A methionine, with its long, flexible, sulfur-bearing side chain, sits on a helix in the binding site of the target, a PqqD family protein from a Methanophagales archaeon. The binder set against this site is a nanobody, a single antibody domain whose three variable loops are called CDR1, CDR2 and CDR3. Every structure and effect described here is computed from a model of the complex, and none is measured.

The target sequence, which may be one domain of the protein: MAEVINKKGELAKNQDGTVVLVNEKEQAFQADEPIIAIWQMCDGTRTKEDISTIVIEQTSMTTEDAEKLVSDIIGKLKEVELVT

The starting nanobody: QVQLQESGGGLVQAGGSLRLSCATSTHLSEGYVMAWFRQAPGKEREFVAVLALAFGLTDYANSVKNRFTISRDNAKNTVYLQMNSLKPEDTAVYYCAAGRIMYLAIEQEEYDNWGQGTQVTVSS

Predicted complex (target, then binder):
Amino acid sequence: MAEVINKKGELAKNQDGTVVLVNEKEQAFQADEPIIAIWQMCDGTRTKEDISTIVIEQTSMTTEDAEKLVSDIIGKLKEVELVT
Amino acid sequence: QVQLQESGGGLVQAGGSLRLSCATSTHLSEGYVMAWFRQAPGKEREFVAVLALAFGLTDYANSVKNRFTISRDNAKNTVYLQMNSLKPEDTAVYYCAAGRIMYLAIEQEEYDNWGQGTQVTVSS
């Protein structure tokens, strides 16, 4: 049974222009733009599989590569409390 | 430098529809985000809709959600804003904007290329 994923935290910009994701504990994590985009897909309406489908449809990645990428990114985001 | 030109504005009756077009001078790659902003007289420019080209993601201001749709036509280098169920409070100058970001951005400071604007007037 797949659960929808809810992003937590905020996108912020340091004075030097560095983009960071800030969790609810005010810990800041610098993230590459693709990671920020995937985090933004976690809007409470999408499962991990739904996100993988978007990546497959919008890029030239294979299903296997897209699923692994998405799973790895979501796992990291959970680890730092930027998704539930 | 990408140049943006809006078109499709005009006068429309409340409840009506308009489609705005934003022609870009070159094809925009996945490294771009495209957005529409609007500014009513005496008010600050506000976010309307955004399309991040990398993953085809979209987002909308709450005031226009489910009434407006942002889309693109890569063959024509054009981004559209379909505006349905228009209300007098939608009256504004609408601006197309582009930024070099792969994710959704709603702050106008993220956009470094802007069109000249097109007037939309919704009569009651």

Residues are numbered sequentially along each chain, not by an antibody scheme. In the starting design, which serves as the first lead, CDR2 lays F55 against target A37, M41 and V55, and L57 against M41. In CDR3, M102 rests on target E33 and P34, Y103 on L11, E33, I36, A37 and Q40, and L104 on Q40. The backbones of binder M102 and L104 hydrogen-bond to E33 and Q40 respectively, and binder E110 forms a salt bridge with target K13.

The first design makes the edit F55→Y, adding a hydroxyl to the binder ring that lies on target A37, M41 and V55. Relative to the current lead, the edit is predicted to disfavor complex formation. The variant cannot be placed on the target with confidence, so there are no contacts from which to read a cause, and the starting design remains the lead.

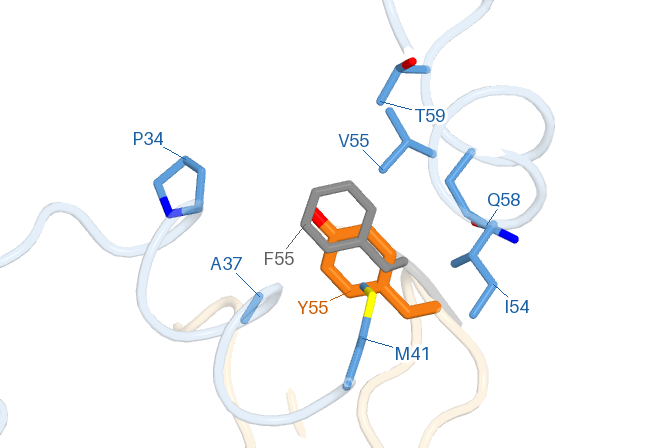
F55→Y beside target residues including A37, M41 and V55, with the old side chain in gray, the new one in orange and the target's residues in blue. These views use one predicted model apiece and draw its polar contacts as dashes; the text follows the consensus of the predictions, so the two can differ.

I106→L moves the branch point of a CDR3 side chain that has no lasting contact with the target. In the modelled complex, the variant binds about as favorably as the current lead. The leucine does not engage the target either, which may explain the indifference, although the salt bridge from binder E110 to target K13 disappears. The edit is not kept.

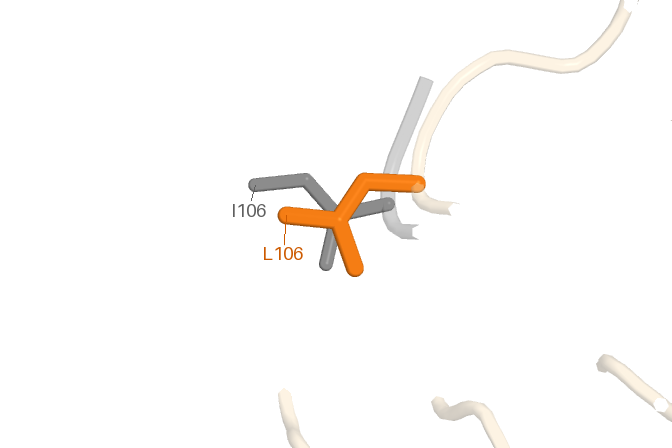
I106→L, with no target residue near enough to be drawn.

E110→Y replaces the CDR3 glutamate that pairs with target K13 by an uncharged aromatic residue. This edit is likely an improvement, and the design becomes the current lead. Y110 packs against K13 in place of the salt bridge. A lysine carries its charge at the end of a long hydrocarbon stem, and covering that stem with a ring may be worth more than an ion pair that must compete with water.

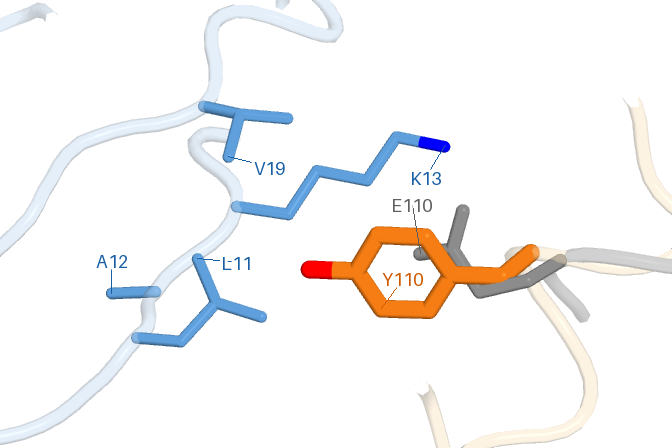
E110→Y beside target L11, A12, K13 and V19.

I101→F puts a ring at a CDR3 position where isoleucine leans on target E33. Relative to the current lead, the edit is predicted to favor complex formation, and it is carried forward. F101 only grazes E33, while binder Y103 gains contact with target V19 and binder F55 loses contact with target I54 and V55. The benefit may come from a shift in how the loops sit, since the new ring does little directly.

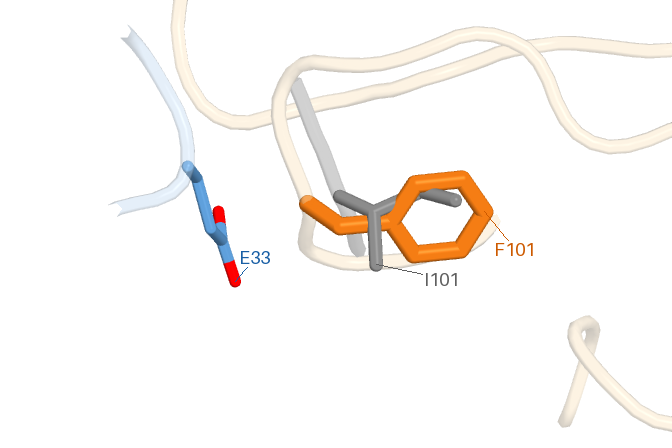
I101→F beside target E33.

E30→R reverses the charge of a CDR1 residue that has no consistent partner on the target. In the modelled complex, the variant binds more favorably than the current lead and takes its place. R30 donates a hydrogen bond to the backbone of target Q58. Arginine is long and rich in donors, so it probably suits a backbone carbonyl to which glutamate has nothing to offer.

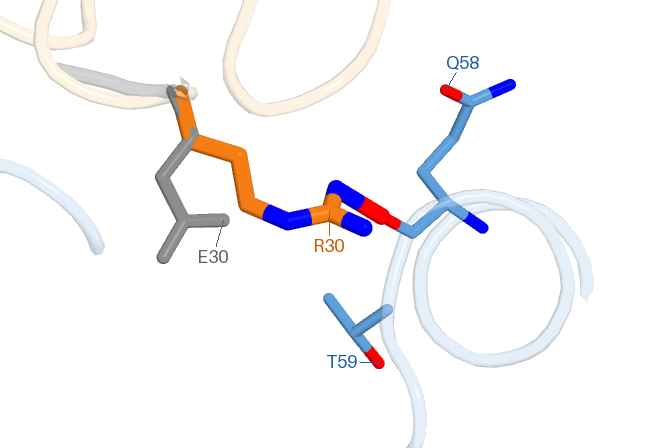
E30→R beside target Q58 and T59.

R30→Y exchanges that arginine, bonded to the backbone of target Q58, for an aromatic residue. The edit is likely a setback, and R30 stays. The tyrosine finds no stable contact, and binder L104 also stops packing against target Q40. Since neither glutamate nor tyrosine engages the target from here, the advantage of arginine plausibly lies in its reach and its hydrogen bond.

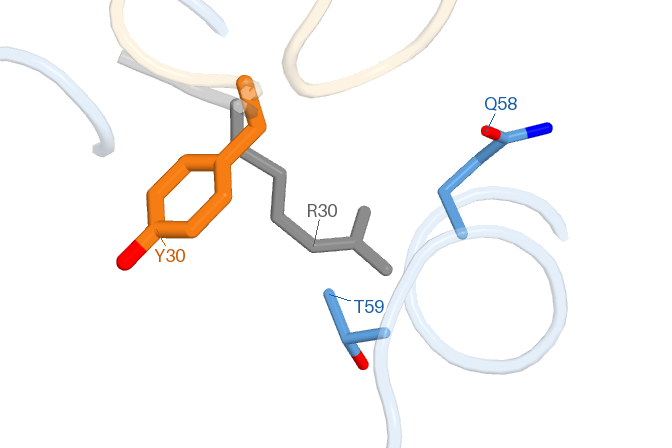
R30→Y beside target Q58 and T59.

F55→Y is now applied to a binder carrying R30, F101 and Y110, in which F55 touches target A37, M41, I54, V55 and Q58. Relative to the current lead, the edit is predicted to favor complex formation, and it is adopted. Y55 keeps the same partners except Q58, so the contacts do not explain the gain. The same edit fares worse in the starting design, which suggests that the intervening changes alter how the hydroxyl is accommodated. The value of an edit can depend on the sequence around it.

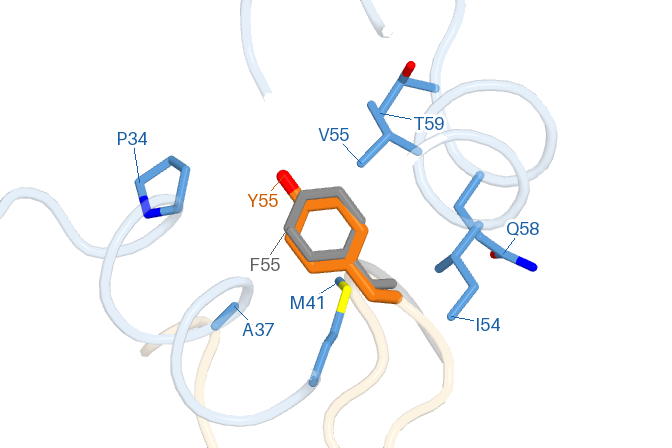
F55→Y beside target residues including A37, M41, I54, V55 and Q58.

V33→S makes a CDR1 residue smaller and more polar, at a position with no steady hold on the target. In the modelled complex, the variant binds about as favorably as the current lead. Serine likewise stays out of the interface, which is probably why the exchange matters little. The lead keeps V33.

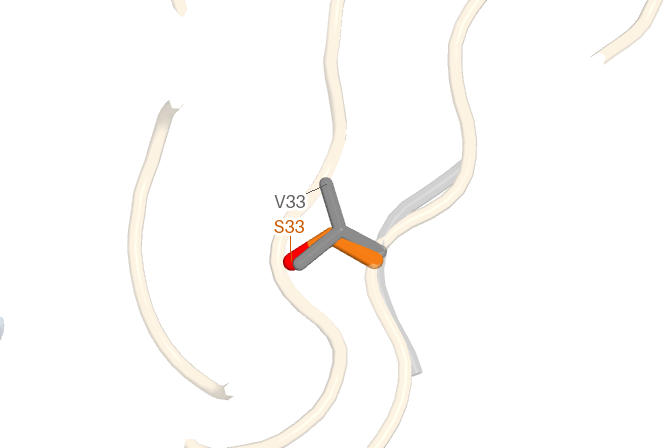
V33→S, with no target residue within drawing distance.

L104→Y enlarges a CDR3 residue that packs against target Q40 and hydrogen-bonds to it through the binder's backbone. The edit is likely a wash and is not carried forward. Y104 preserves both interactions, and binder Y103 picks up target A37. A backbone hydrogen bond needs no particular side chain, and the ring appears to fit without adding anything useful.

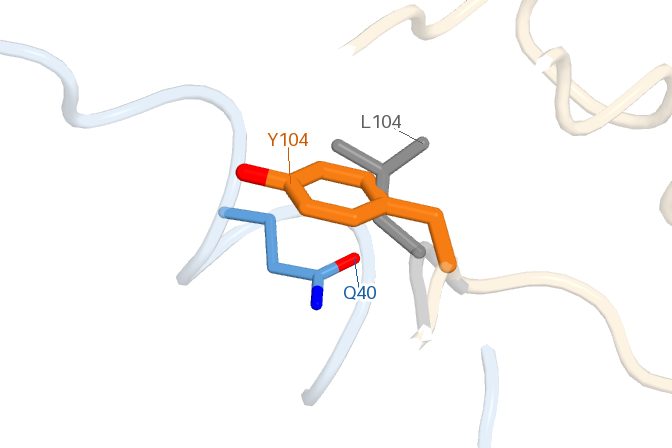
L104→Y beside target Q40.

Y110→D returns a negative charge to the CDR3 position where tyrosine lies against target K13. Relative to the current lead, the edit is predicted to disfavor complex formation strongly, so Y110 stays. D110 does form a salt bridge with K13. Both acidic residues tried here make that bridge and both rank below tyrosine, which suggests that this patch of strand rewards broad packing more than charge pairing. Binder Y103 also trades target V19 for A37.

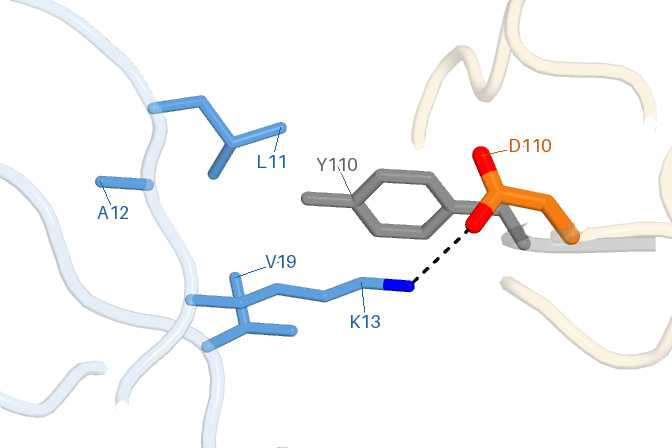
Y110→D beside target L11, A12, K13 and V19.

Y103→L removes the CDR3 ring that spans target L11 and V19 on the strands and E33 and I36 on a helix. In the modelled complex, the variant binds far less favorably than the current lead and is set aside. No reliable arrangement of the two proteins emerges. Leucine is hydrophobic but shorter than tyrosine and not flat, and it may be unable to bridge the two parts of the site.

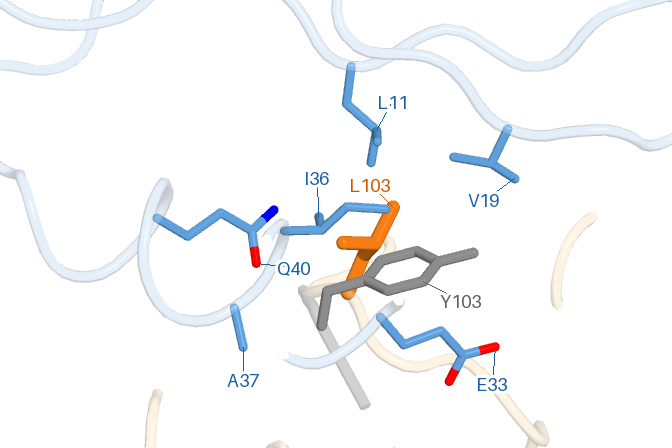
Y103→L, with the variant laid onto the earlier design's pose, beside target L11, V19, E33, I36, A37 and Q40.

L53→F enlarges a CDR2 residue that makes no persistent contact with the target. The edit is likely an improvement, and this design becomes the current lead. F53 makes no persistent contact either, so the interface offers no direct explanation. The ring might help shape the loop that carries Y55 and L57, but that is conjecture.

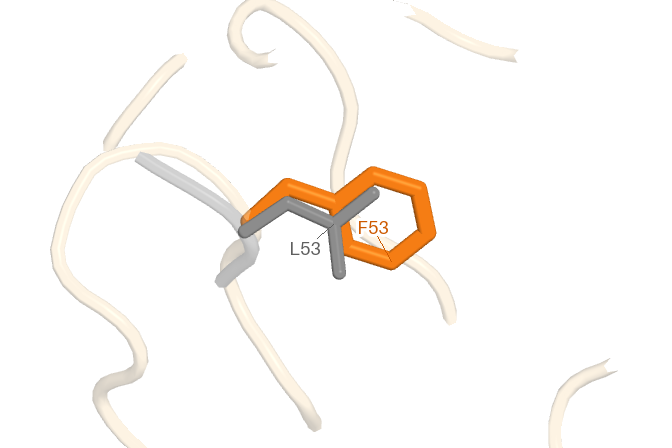
L53→F, with no target residue close enough to appear.

Y103→M puts a flexible chain in place of the binder ring that contacts target L11, V19, E33 and I36. Relative to the current lead, the edit is predicted to disfavor complex formation strongly, and Y103 is retained. M103 touches only the helix, at E33, I36, A37 and Q40. Although binder F101 now reaches target L11, binder M102 loses its hydrogen bond to E33 and its packing on P34, and binder Y55 loses target V55. Together with the leucine result, this suggests that the tyrosine ring helps hold the surrounding interface in position.

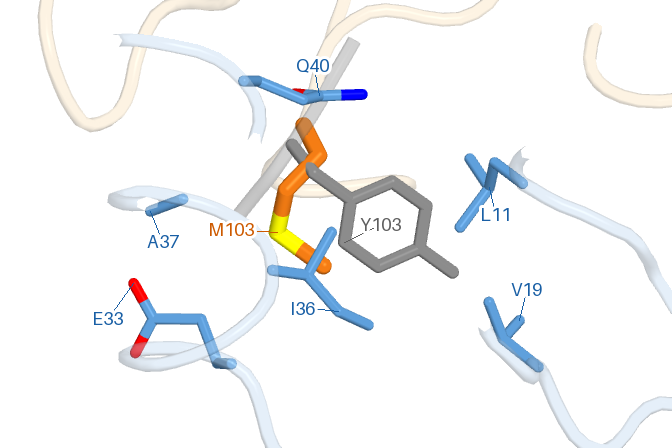
Y103→M beside target L11, V19, E33, I36, A37 and Q40.

Y55→S keeps a hydroxyl but removes the CDR2 ring that covers target A37, M41, I54 and V55. The variant is predicted to bind far less favorably than the current lead, which stands. Its placement on the target is too uncertain for contacts to be assigned. Serine is presumably too small and polar to cover a hydrophobic patch that either phenylalanine or tyrosine can span.

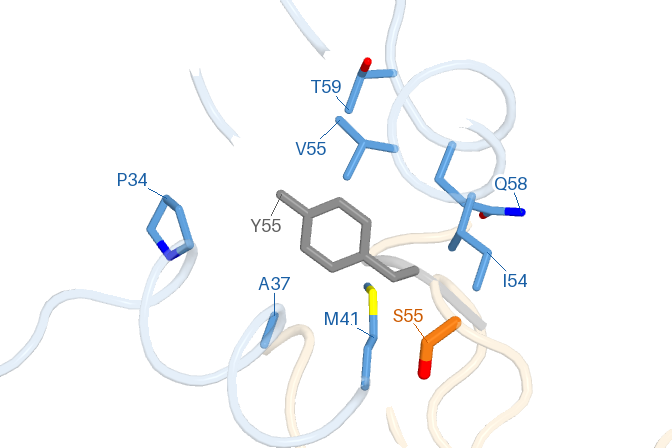
Y55→S beside target residues including A37, M41, I54 and V55.

L104→W brings the largest side chain to the CDR3 position that rests on target Q40 and bonds to it through the backbone. The edit is likely a setback, and L104 stays. W104 keeps both interactions with Q40, but binder Y55 loses contact with target V55. Since tyrosine is tolerated here, the greater bulk of tryptophan may be enough to nudge the binder out of its preferred seat.

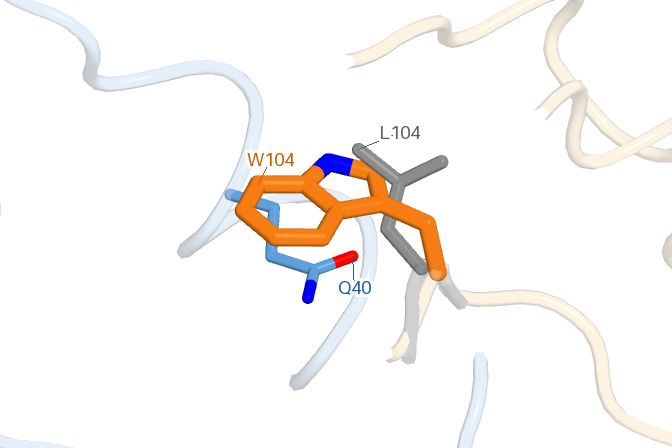
L104→W beside target Q40.

L57→V shortens the CDR2 side chain that lies against target M41. In the modelled complex, the variant binds far less favorably than the current lead, and it is dropped. V57 still touches M41, so the contacts alone do not account for so large a loss. Valine branches next to the backbone and reaches less far, and it may fit the methionine less snugly or alter the shape of the loop.

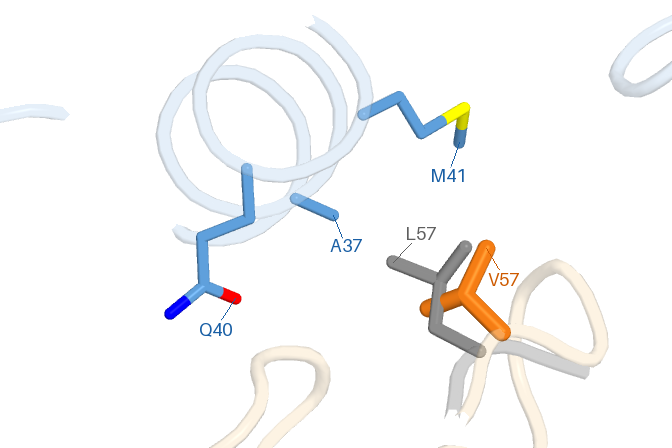
L57→V beside target A37, Q40 and M41.

F101→A strips the ring from the CDR3 residue that only brushes target E33. The edit is likely a wash, and the lead keeps F101. Alanine has similarly slight contact with E33, while binder Y103 gains target A37. Because the ring appears dispensable, the earlier gain from I101→F may owe more to removing the branched isoleucine than to adding phenylalanine, although the two comparisons involve different leads.

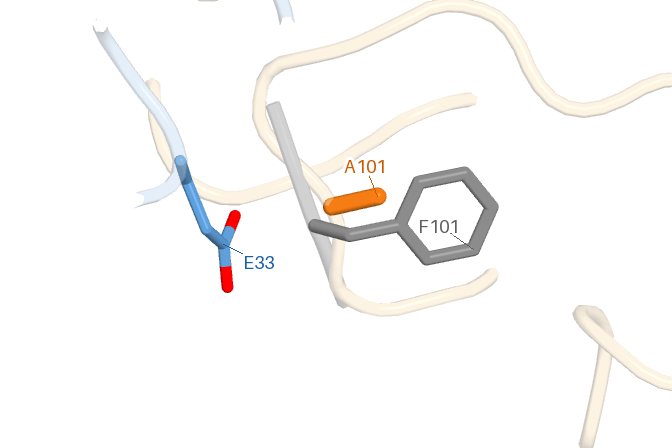
F101→A beside target E33.

The best design overall is E30→R + L53→F + F55→Y + I101→F + E110→Y. It is predicted to bind far more favorably than the starting nanobody, and its interface is modelled with confidence.

Its sequence: QVQLQESGGGLVQAGGSLRLSCATSTHLSRGYVMAWFRQAPGKEREFVAVLAFAYGLTDYANSVKNRFTISRDNAKNTVYLQMNSLKPEDTAVYYCAAGRFMYLAIEQEYYDNWGQGTQVTVSS

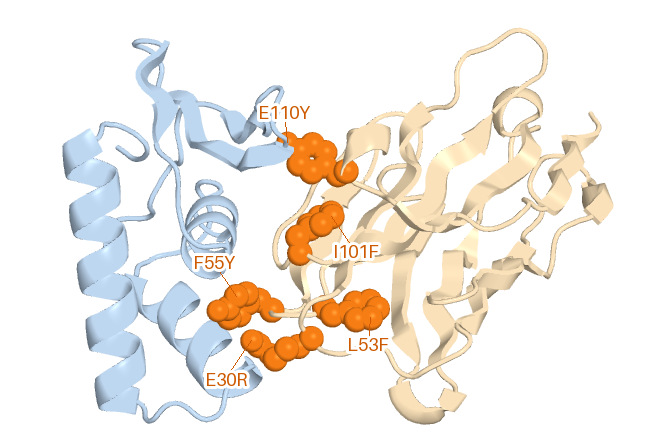
The whole final complex, with the target in pale blue, the binder in pale orange and the side chains that differ from the start as orange spheres.

The predictions favor a binder that meets this target with well-fitted aromatic and hydrophobic side chains. In CDR3, tyrosine at 103 links target L11 and V19 to E33 and I36, and tyrosine at 110 lies on target L11 and K13. In CDR2, a ring at 55 covers target A37, M41, I54 and V55, with tyrosine preferred once R30, F101 and Y110 are present, and leucine at 57 sits against M41. The favored polar contacts involve backbone atoms: arginine at 30 reaches the backbone of target Q58, while the binder's own backbone at M102 and L104 bonds to target E33 and Q40. Phenylalanine is preferred to leucine at binder position 53 despite its lack of steady contact. Position 101 accepts phenylalanine or alanine, and position 104 accepts leucine or tyrosine.

The predictions argue most strongly against leucine or methionine at binder position 103, serine at 55, valine at 57 and aspartate at 110. They also disfavor tryptophan at 104, glutamate or tyrosine at 30, and glutamate at 110, even though an acid there can pair with the target's lysine.